Side-chain substitutions in a minibinder against an ArsR/SmtB family transcription factor

Target sequence: MDAIVFALLCKALSDSNRVKIVELLVNGEMCGCKLLDNLQITQPTLSHHMKILSECGLVKSRRVWKNIYYSLNCETLTAFQNYVEHLKCGPSCMALAEGDLC

Starting binder sequence: GPPEWGEFLPYYLEDPEFFRIFTEALDSNSDEAYAAFADVLRREAGFTEEQAAEIARELREHRAYFKAWWEEYLALQ

Modelled complex:
């Protein structure tokens, strides 16, 4: 994963409803109707969020008759977690610049 | 209440032919337009004749809901 892809995933997660959708899917696949029951949004708004999450690769979908079932893309989520793990403060992170700052 | 199948529409509405046929059904409300919608559902979404006819009837029955649904979805894009 590179910084461009990481930034796209951050944009996808910049909405609290999209974060909640990811949280709801942690325990397995859910249909759109069940996701909607846990959110205070309209069905078109849910469809908009799921398109964003699917296009960045965080969510996978499959259609069974009239219903869409959504699941997390664990490969993408793991890669995102690993990238964030490398963004931690090192021992020198708290050091202030010494010298003349005027 | 209104049918919940609208959520699969965005996956097909990127195809210009599907988009045109769907919007023409909502705009004209004609028998011919709903027949064309059932046909595109069979061709592009792989529904059976009976399934496509059911979805087309539900679109006609809930036309005002799907017009509002579609307008809201487009405004978010």
């Amino acid at each position: 994963m590179d910084a461009i892809v990481f930034a796209l995933l951050c944009k996808a997660l910049s909405d609290s409803n999209r974060v909640k959708i990811v949280e709801l899917l942690v325990n397995g696949e859910m249909c759109g109707c069940k996701l909607l029951d846990n959110l205070q949004i309209t069905q078109p708004t849910l469809s908009h969020h799921m398109k964003i999450l699917s296009e960045c690769g965080l969510v996978k979908s499959r259609r069974v008759w009239k219903n869409i079932y959504y699941s997390l893309n664990c490969e993408t989520l793991t890669a995102f977690q690993n990238y964030v793990e490398h963004l931690k403060c090192g021992p020198s992170c708290m050091a202030l610049a010494e010298g003349d700052l005027c | 209440g209104p049918p919940e199948w609208g959520e699969f529409l965005p996956y097909y509405l990127e195809d210009p032919e599907f988009f045109r046929i769907f919007t023409e059904a909502l705009d004209s409300n004609s028998d011919e337009a709903y027949a064309a919608f059932a046909d595109v559902l069979r061709r592009e979404a792989g529904f059976t004749e009976e399934q496509a006819a059911e979805i087309a009837r539900e679109l006609r029955e809930h036309r005002a809901y799907f017009k509002a649904w579609w307008e809201e979805y487009l405004a978010l894009q």

The target is an ArsR/SmtB family metalloregulator from Allisonella, or possibly one domain of it. Its site combines a helical face, from Q43 to E55, with strands carrying R63, I68 and Y70 and a loop carrying W65 and K66. The 77-residue binder meets it mainly through helices 1 and 4. All structures and outcomes here are computed predictions, with no affinity measurements behind them. Each round modifies the baseline, the best design so far, and is compared with it.

Round 1. E7R ranks far lower than the starting design. The helix 1 glutamate rests against target I68 and hydrogen-bonds to its backbone, whereas the variant has no reliably modelled complex. Arginine's length or positive charge may suit this spot poorly.

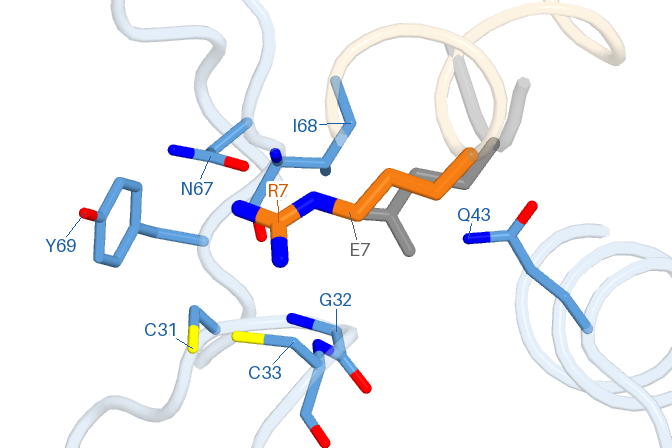
E7R overlaid on the baseline pose near target C33, Q43 and I68, with the old side chain gray, the new one orange and target residues blue. Throughout, dashed lines are the polar contacts of just the one model drawn; the text goes by what most predictions agree on, which may be fewer bonds.

Round 2. F8A/Y11S also ranks far worse. In helix 1, F8 lies against target R63, K66 and I68, and Y11 against target I68. With both rings gone, the binder cannot be placed with confidence, plausibly because small side chains leave this patch uncovered.

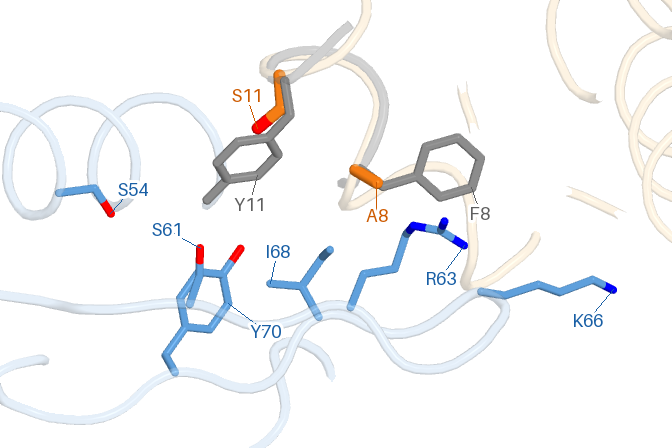
F8A/Y11S overlaid on the baseline pose near target R63, K66 and I68.

Round 3. E54N/E72K is predicted to weaken binding greatly. In helix 4, E54 forms a salt bridge with target K66, and E72 hydrogen-bonds to target T42 and T45. Asparagine lacks the charge and lysine cannot accept those bonds, so either could explain why no dependable pose emerges.

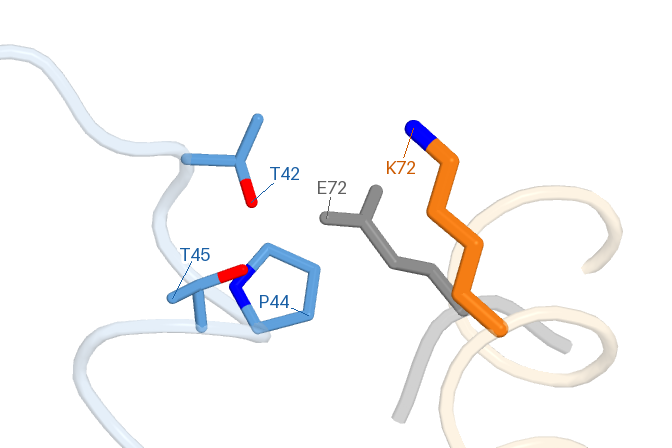
E72K overlaid on the baseline pose near target T42, P44 and T45.

Round 4. E72F/L76S ranks much lower. Phenylalanine cannot hydrogen-bond to the target threonines, and serine offers little of the surface that L76 lays against target T45 and H48. The modelled complex is unreliable, and the two effects cannot be separated.

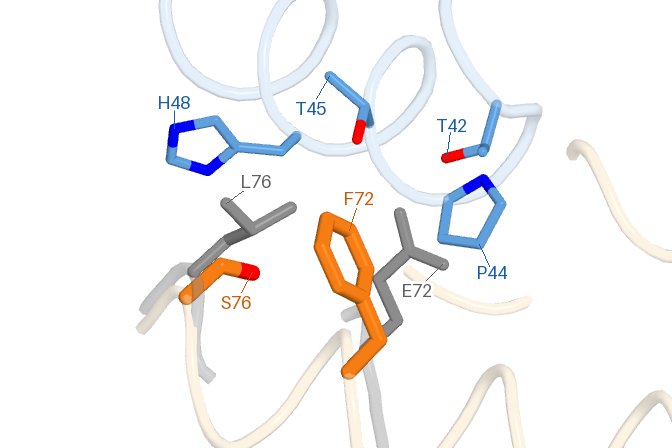
E72F/L76S overlaid on the baseline pose near target T42, T45 and H48.

Round 5. F8W ranks higher and becomes the baseline. Tryptophan keeps the packing against target R63 and I68 and adds hydrogen bonding to the backbone of target W65 and K66. Its indole NH, a donor that phenylalanine lacks, probably helps fix the loop. Binder P3, W5 and E7 also gain backbone hydrogen bonds to target Q43, K66 and S47, respectively.

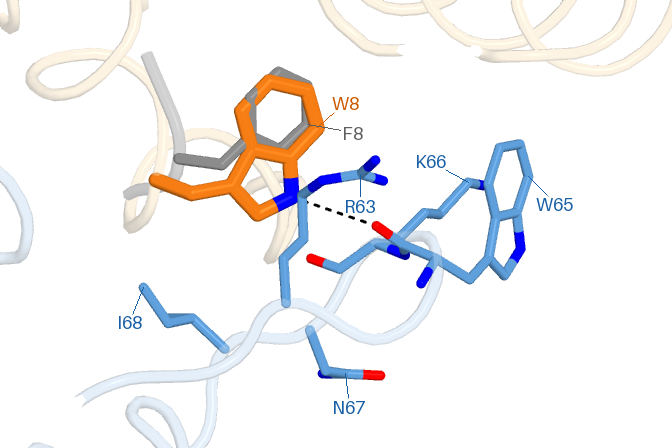
F8W with target R63, W65, K66 and I68.

Round 6. With W8S, the design ranks far worse. No convincing pose remains, likely because serine is too short to cover target R63 and I68 or reach the loop backbone.

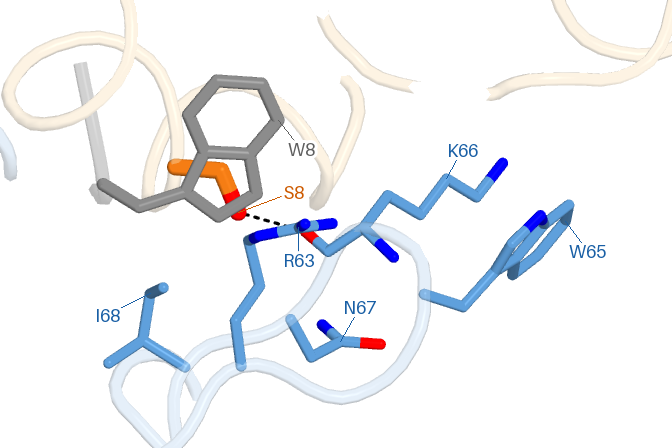
W8S with target R63, W65, K66 and I68.

Round 7. E4Q/E58D ranks lower. Binder position 4 only grazes the target with either residue, and D58 in helix 4 keeps the salt bridge to target K66. Binder W8, however, loses its bond to the target W65 backbone, which may outweigh a new contact between binder I55 and target K66.

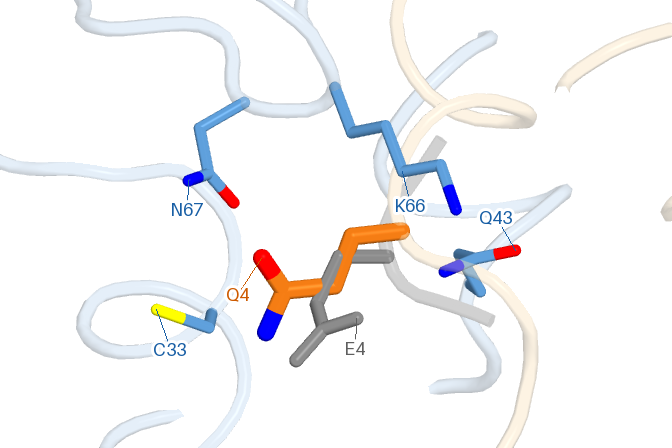
E4Q with target C33, Q43, K66 and N67.

Round 8. Y11F/E14D is predicted to strengthen binding, and both substitutions are carried forward. Y11 lies against target I68 alone, while F11 also reaches target K51, S54 and Y70. In the following loop, D14 retains the salt bridge to target K51 and stays near the like charge of target E55. The ring may seat better without its hydroxyl, although neither change is tested alone.

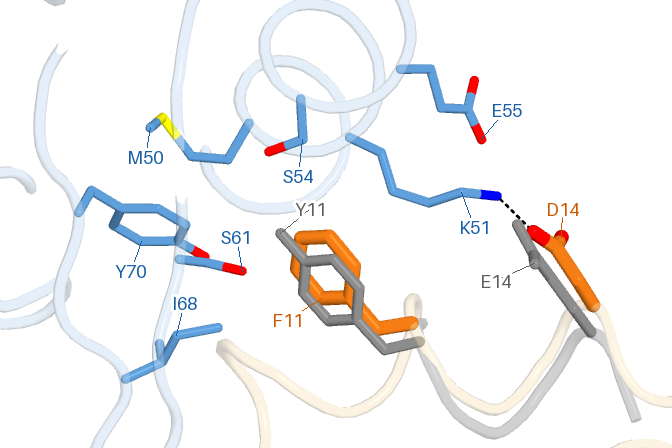
Y11F/E14D with target K51, S54, E55, I68 and Y70.

Round 9. F19L leaves the ranking about the same and is not retained. Neither side chain at this helix 2 position makes lasting contact with the target.

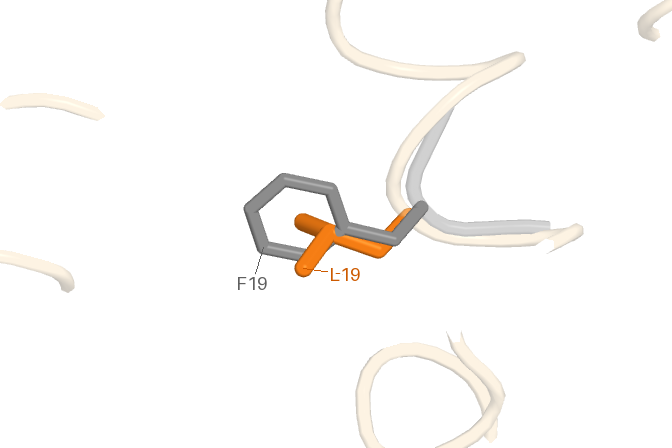
F19L, with no target residue near enough to draw.

Round 10. G6V/E7G/P10Q ranks better and becomes the baseline. V6 settles against target Q43, which glycine only brushed. Position 7 gives up contacts with target G32, C33, Q43 and S47 for a backbone hydrogen bond to target Y70. Q10 keeps proline's contact with target S47, and adds hydrogen bonds to both S47 and Y70. Together these gains appear to outweigh the losses, which include binder F11's contact with target K51.

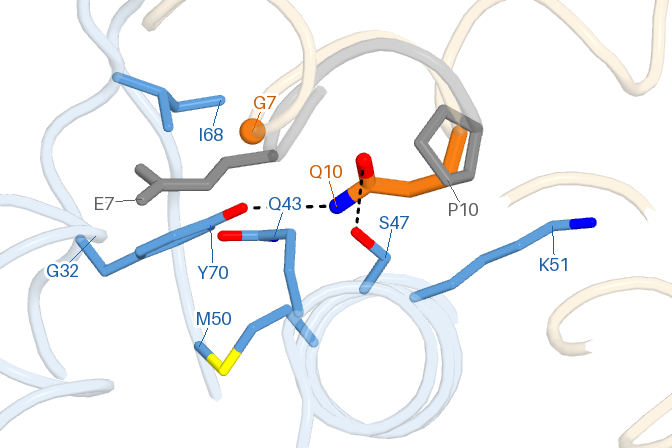
E7G/P10Q with target Q43, S47 and Y70.

Round 11. F11R/E72F ranks far lower. A charged side chain replaces the ring seated against target S54, I68 and Y70, while position 72 again loses the means to bond with target T42 and T45. Either could account for the lack of a trustworthy pose.

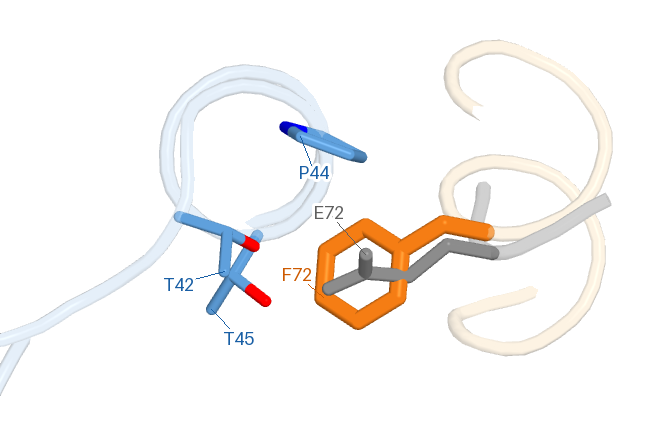
E72F overlaid on the baseline pose near target T42, P44 and T45.

Round 12. Predicted binding weakens sharply with Q51E/I55F. Both helix 4 positions still touch target W65, while E51 adds a salt bridge to target R63 and F55 reaches target K66. Yet binder W8 loses both hydrogen bonds to the loop backbone, suggesting that the new contacts disturb a more valuable arrangement.

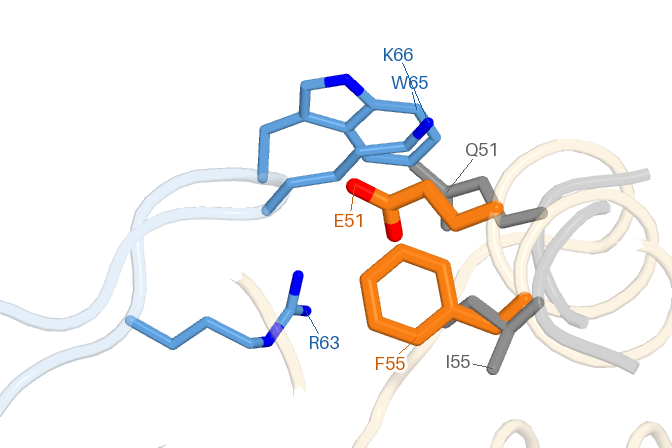
Q51E/I55F with target R63, W65 and K66.

Round 13. W8F/E58D ranks much worse. F8 still covers target R63 and I68, and D58 still pairs with target K66. The indole's bonds to the loop disappear, as does binder Y12's bond to target R63. This fits the benefit of tryptophan in round 5, though the shorter acid may also contribute.

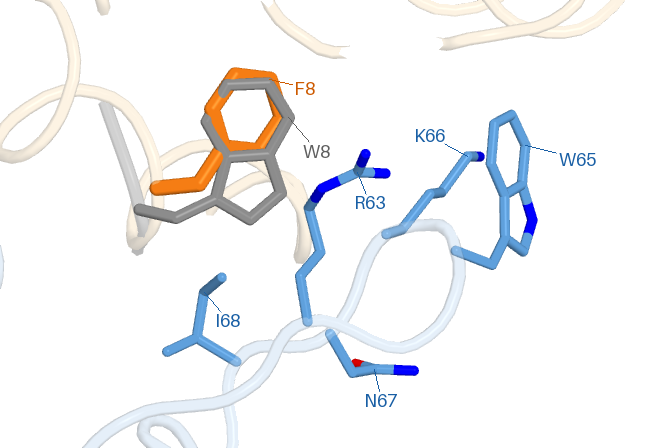
W8F with target R63, W65, K66 and I68.

Round 14. F47M ranks about level with the baseline, which stays in place. Methionine in this binder loop keeps contact with target W65 but not R63. Binder I55 gains contact with target K66 and binder F11 loses target I68, so the changes may roughly balance.

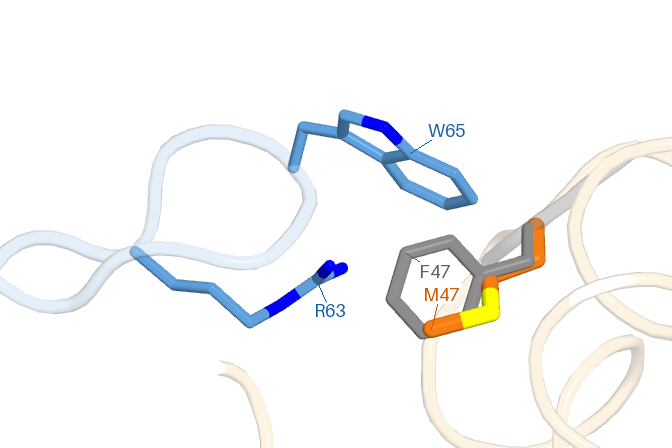
F47M with target R63 and W65.

Round 15. Y12I/Y73M/L76H ranks far lower. I12 lacks the hydroxyl for bonding to target R63, and M73 trades target H48 for P44. H76 keeps leucine's contacts and adds a hydrogen bond to target T45, but binder W69 loses its packing against target Q43, and binder Q77 its bond to target H48. These scattered losses probably exceed the gain.

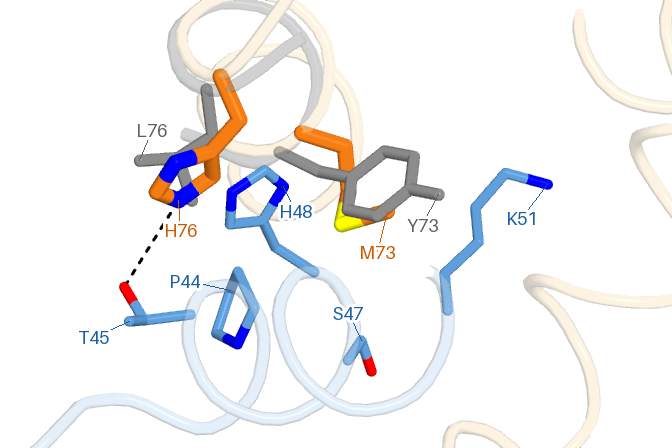
Y73M/L76H with target P44, T45, S47 and H48.

Round 16. E54V/W69Y is predicted to weaken binding substantially. V54 still touches target W65 but cannot form the salt bridge to target K66. Binder Y69 gains a hydrogen bond to target S47 as binder Q10 loses its own, possibly through competition. Binder W8 and E72 also lose bonds to target W65 and T45, respectively.

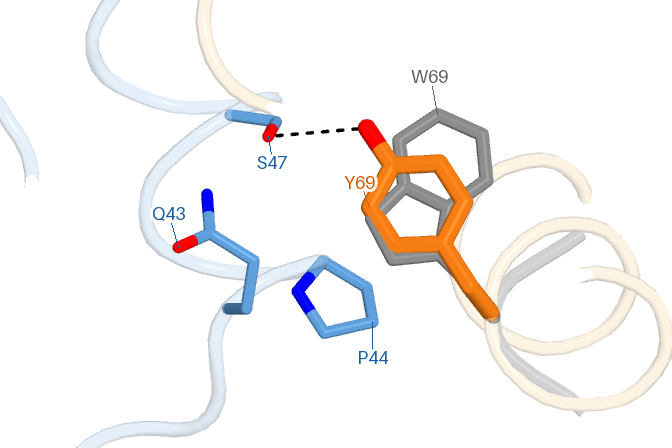
W69Y with target Q43, P44 and S47.

Round 17. E4D/E54L/E72M ranks far worse. D4 shortens a side chain that rests on target K66, while L54 and M72 remove the carboxylates that engage target K66, T42 and T45. The complex cannot be modelled reliably, perhaps because nonpolar residues cannot replace those interactions.

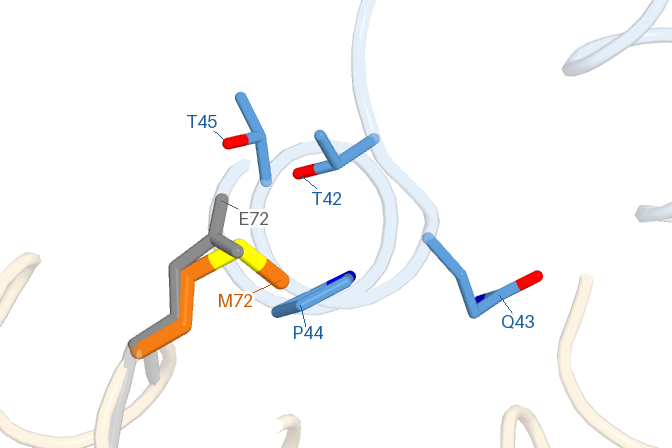
E72M overlaid on the baseline pose near target T42, P44 and T45.

Round 18. The W8Y/Q10G/E71R variant ranks much lower. Y8 still packs into the site and bonds to the target backbone, now at W65 and N67, and position 71 makes no persistent contact either way. G10 forfeits the bonds to target S47 and Y70 and may loosen helix 1, while binder Y12 loses its bond to target R63. These losses are plausible causes, but no substitution is isolated.

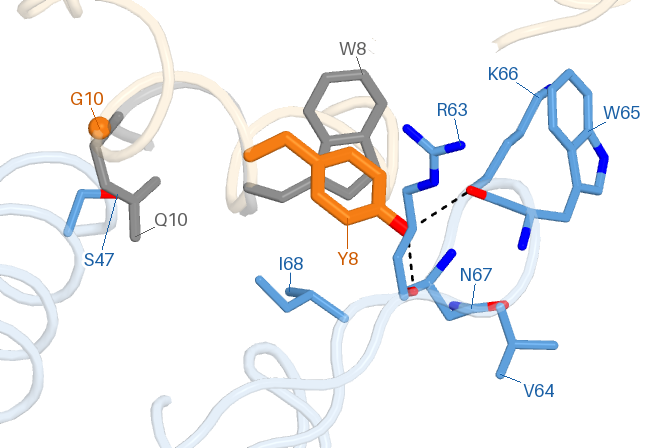
W8Y/Q10G with target S47, R63, W65 and N67.

Round 19. E58Y ranks far below the baseline. It removes a salt bridge to target K66 and leaves no credible pose. The lost charge, the bulky ring or both may be responsible.

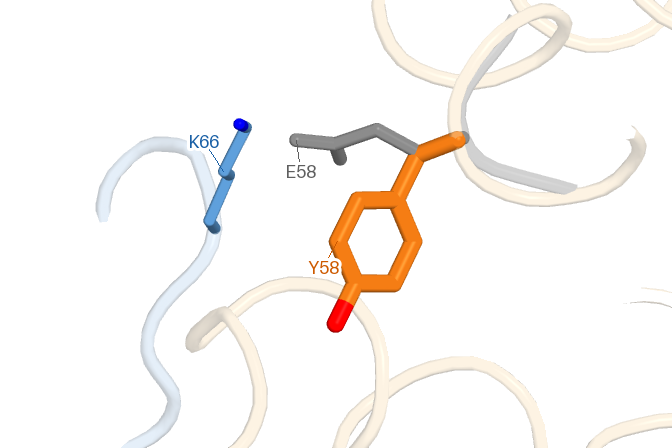
E58Y overlaid on the baseline pose near target K66.

The best design is the round 10 baseline, G6V/E7G/F8W/P10Q/Y11F/E14D. It ranks far higher than the start, and its interface is predicted with confidence.

Final binder sequence: GPPEWVGWLQFYLDDPEFFRIFTEALDSNSDEAYAAFADVLRREAGFTEEQAAEIARELREHRAYFKAWWEEYLALQ

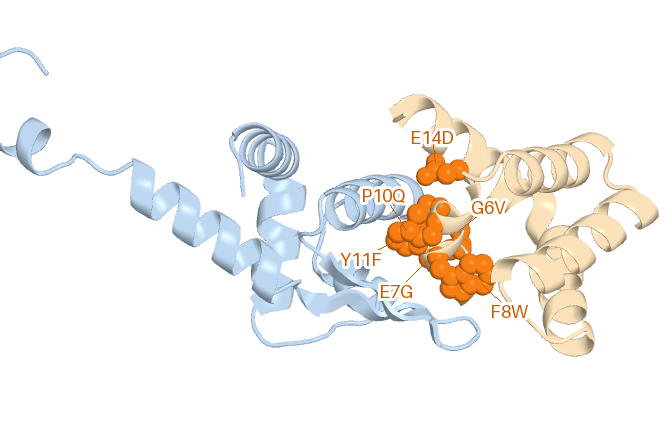
The final complex, with the target pale blue, the binder pale orange and side chains that differ from the start as orange spheres.

In helix 1, the predictions favor tryptophan at position 8, covering target R63 and I68 while hydrogen-bonding to the loop backbone. This is the only gain traced to a single substitution. In combination, they favor V6 and G7 with a glutamine at 10 that bridges target S47 and Y70. They also favor phenylalanine at 11, against target S54, I68 and Y70, together with aspartate at 14 near target K51.

In helix 4, the predictions favor keeping glutamates at 54 and 58 for target K66, and at 72 for target T42 and T45, with the bulky binder residues W69, Y73 and L76 along the target helix. Except at 58, this evidence comes from combined substitutions. Binder positions 19 and 47 tolerate the hydrophobic replacements tried. The predictions disfavor arginine at 7, small residues at 8, removal of the interface acids in helix 4, and added contacts that cost W8 its hold on the loop.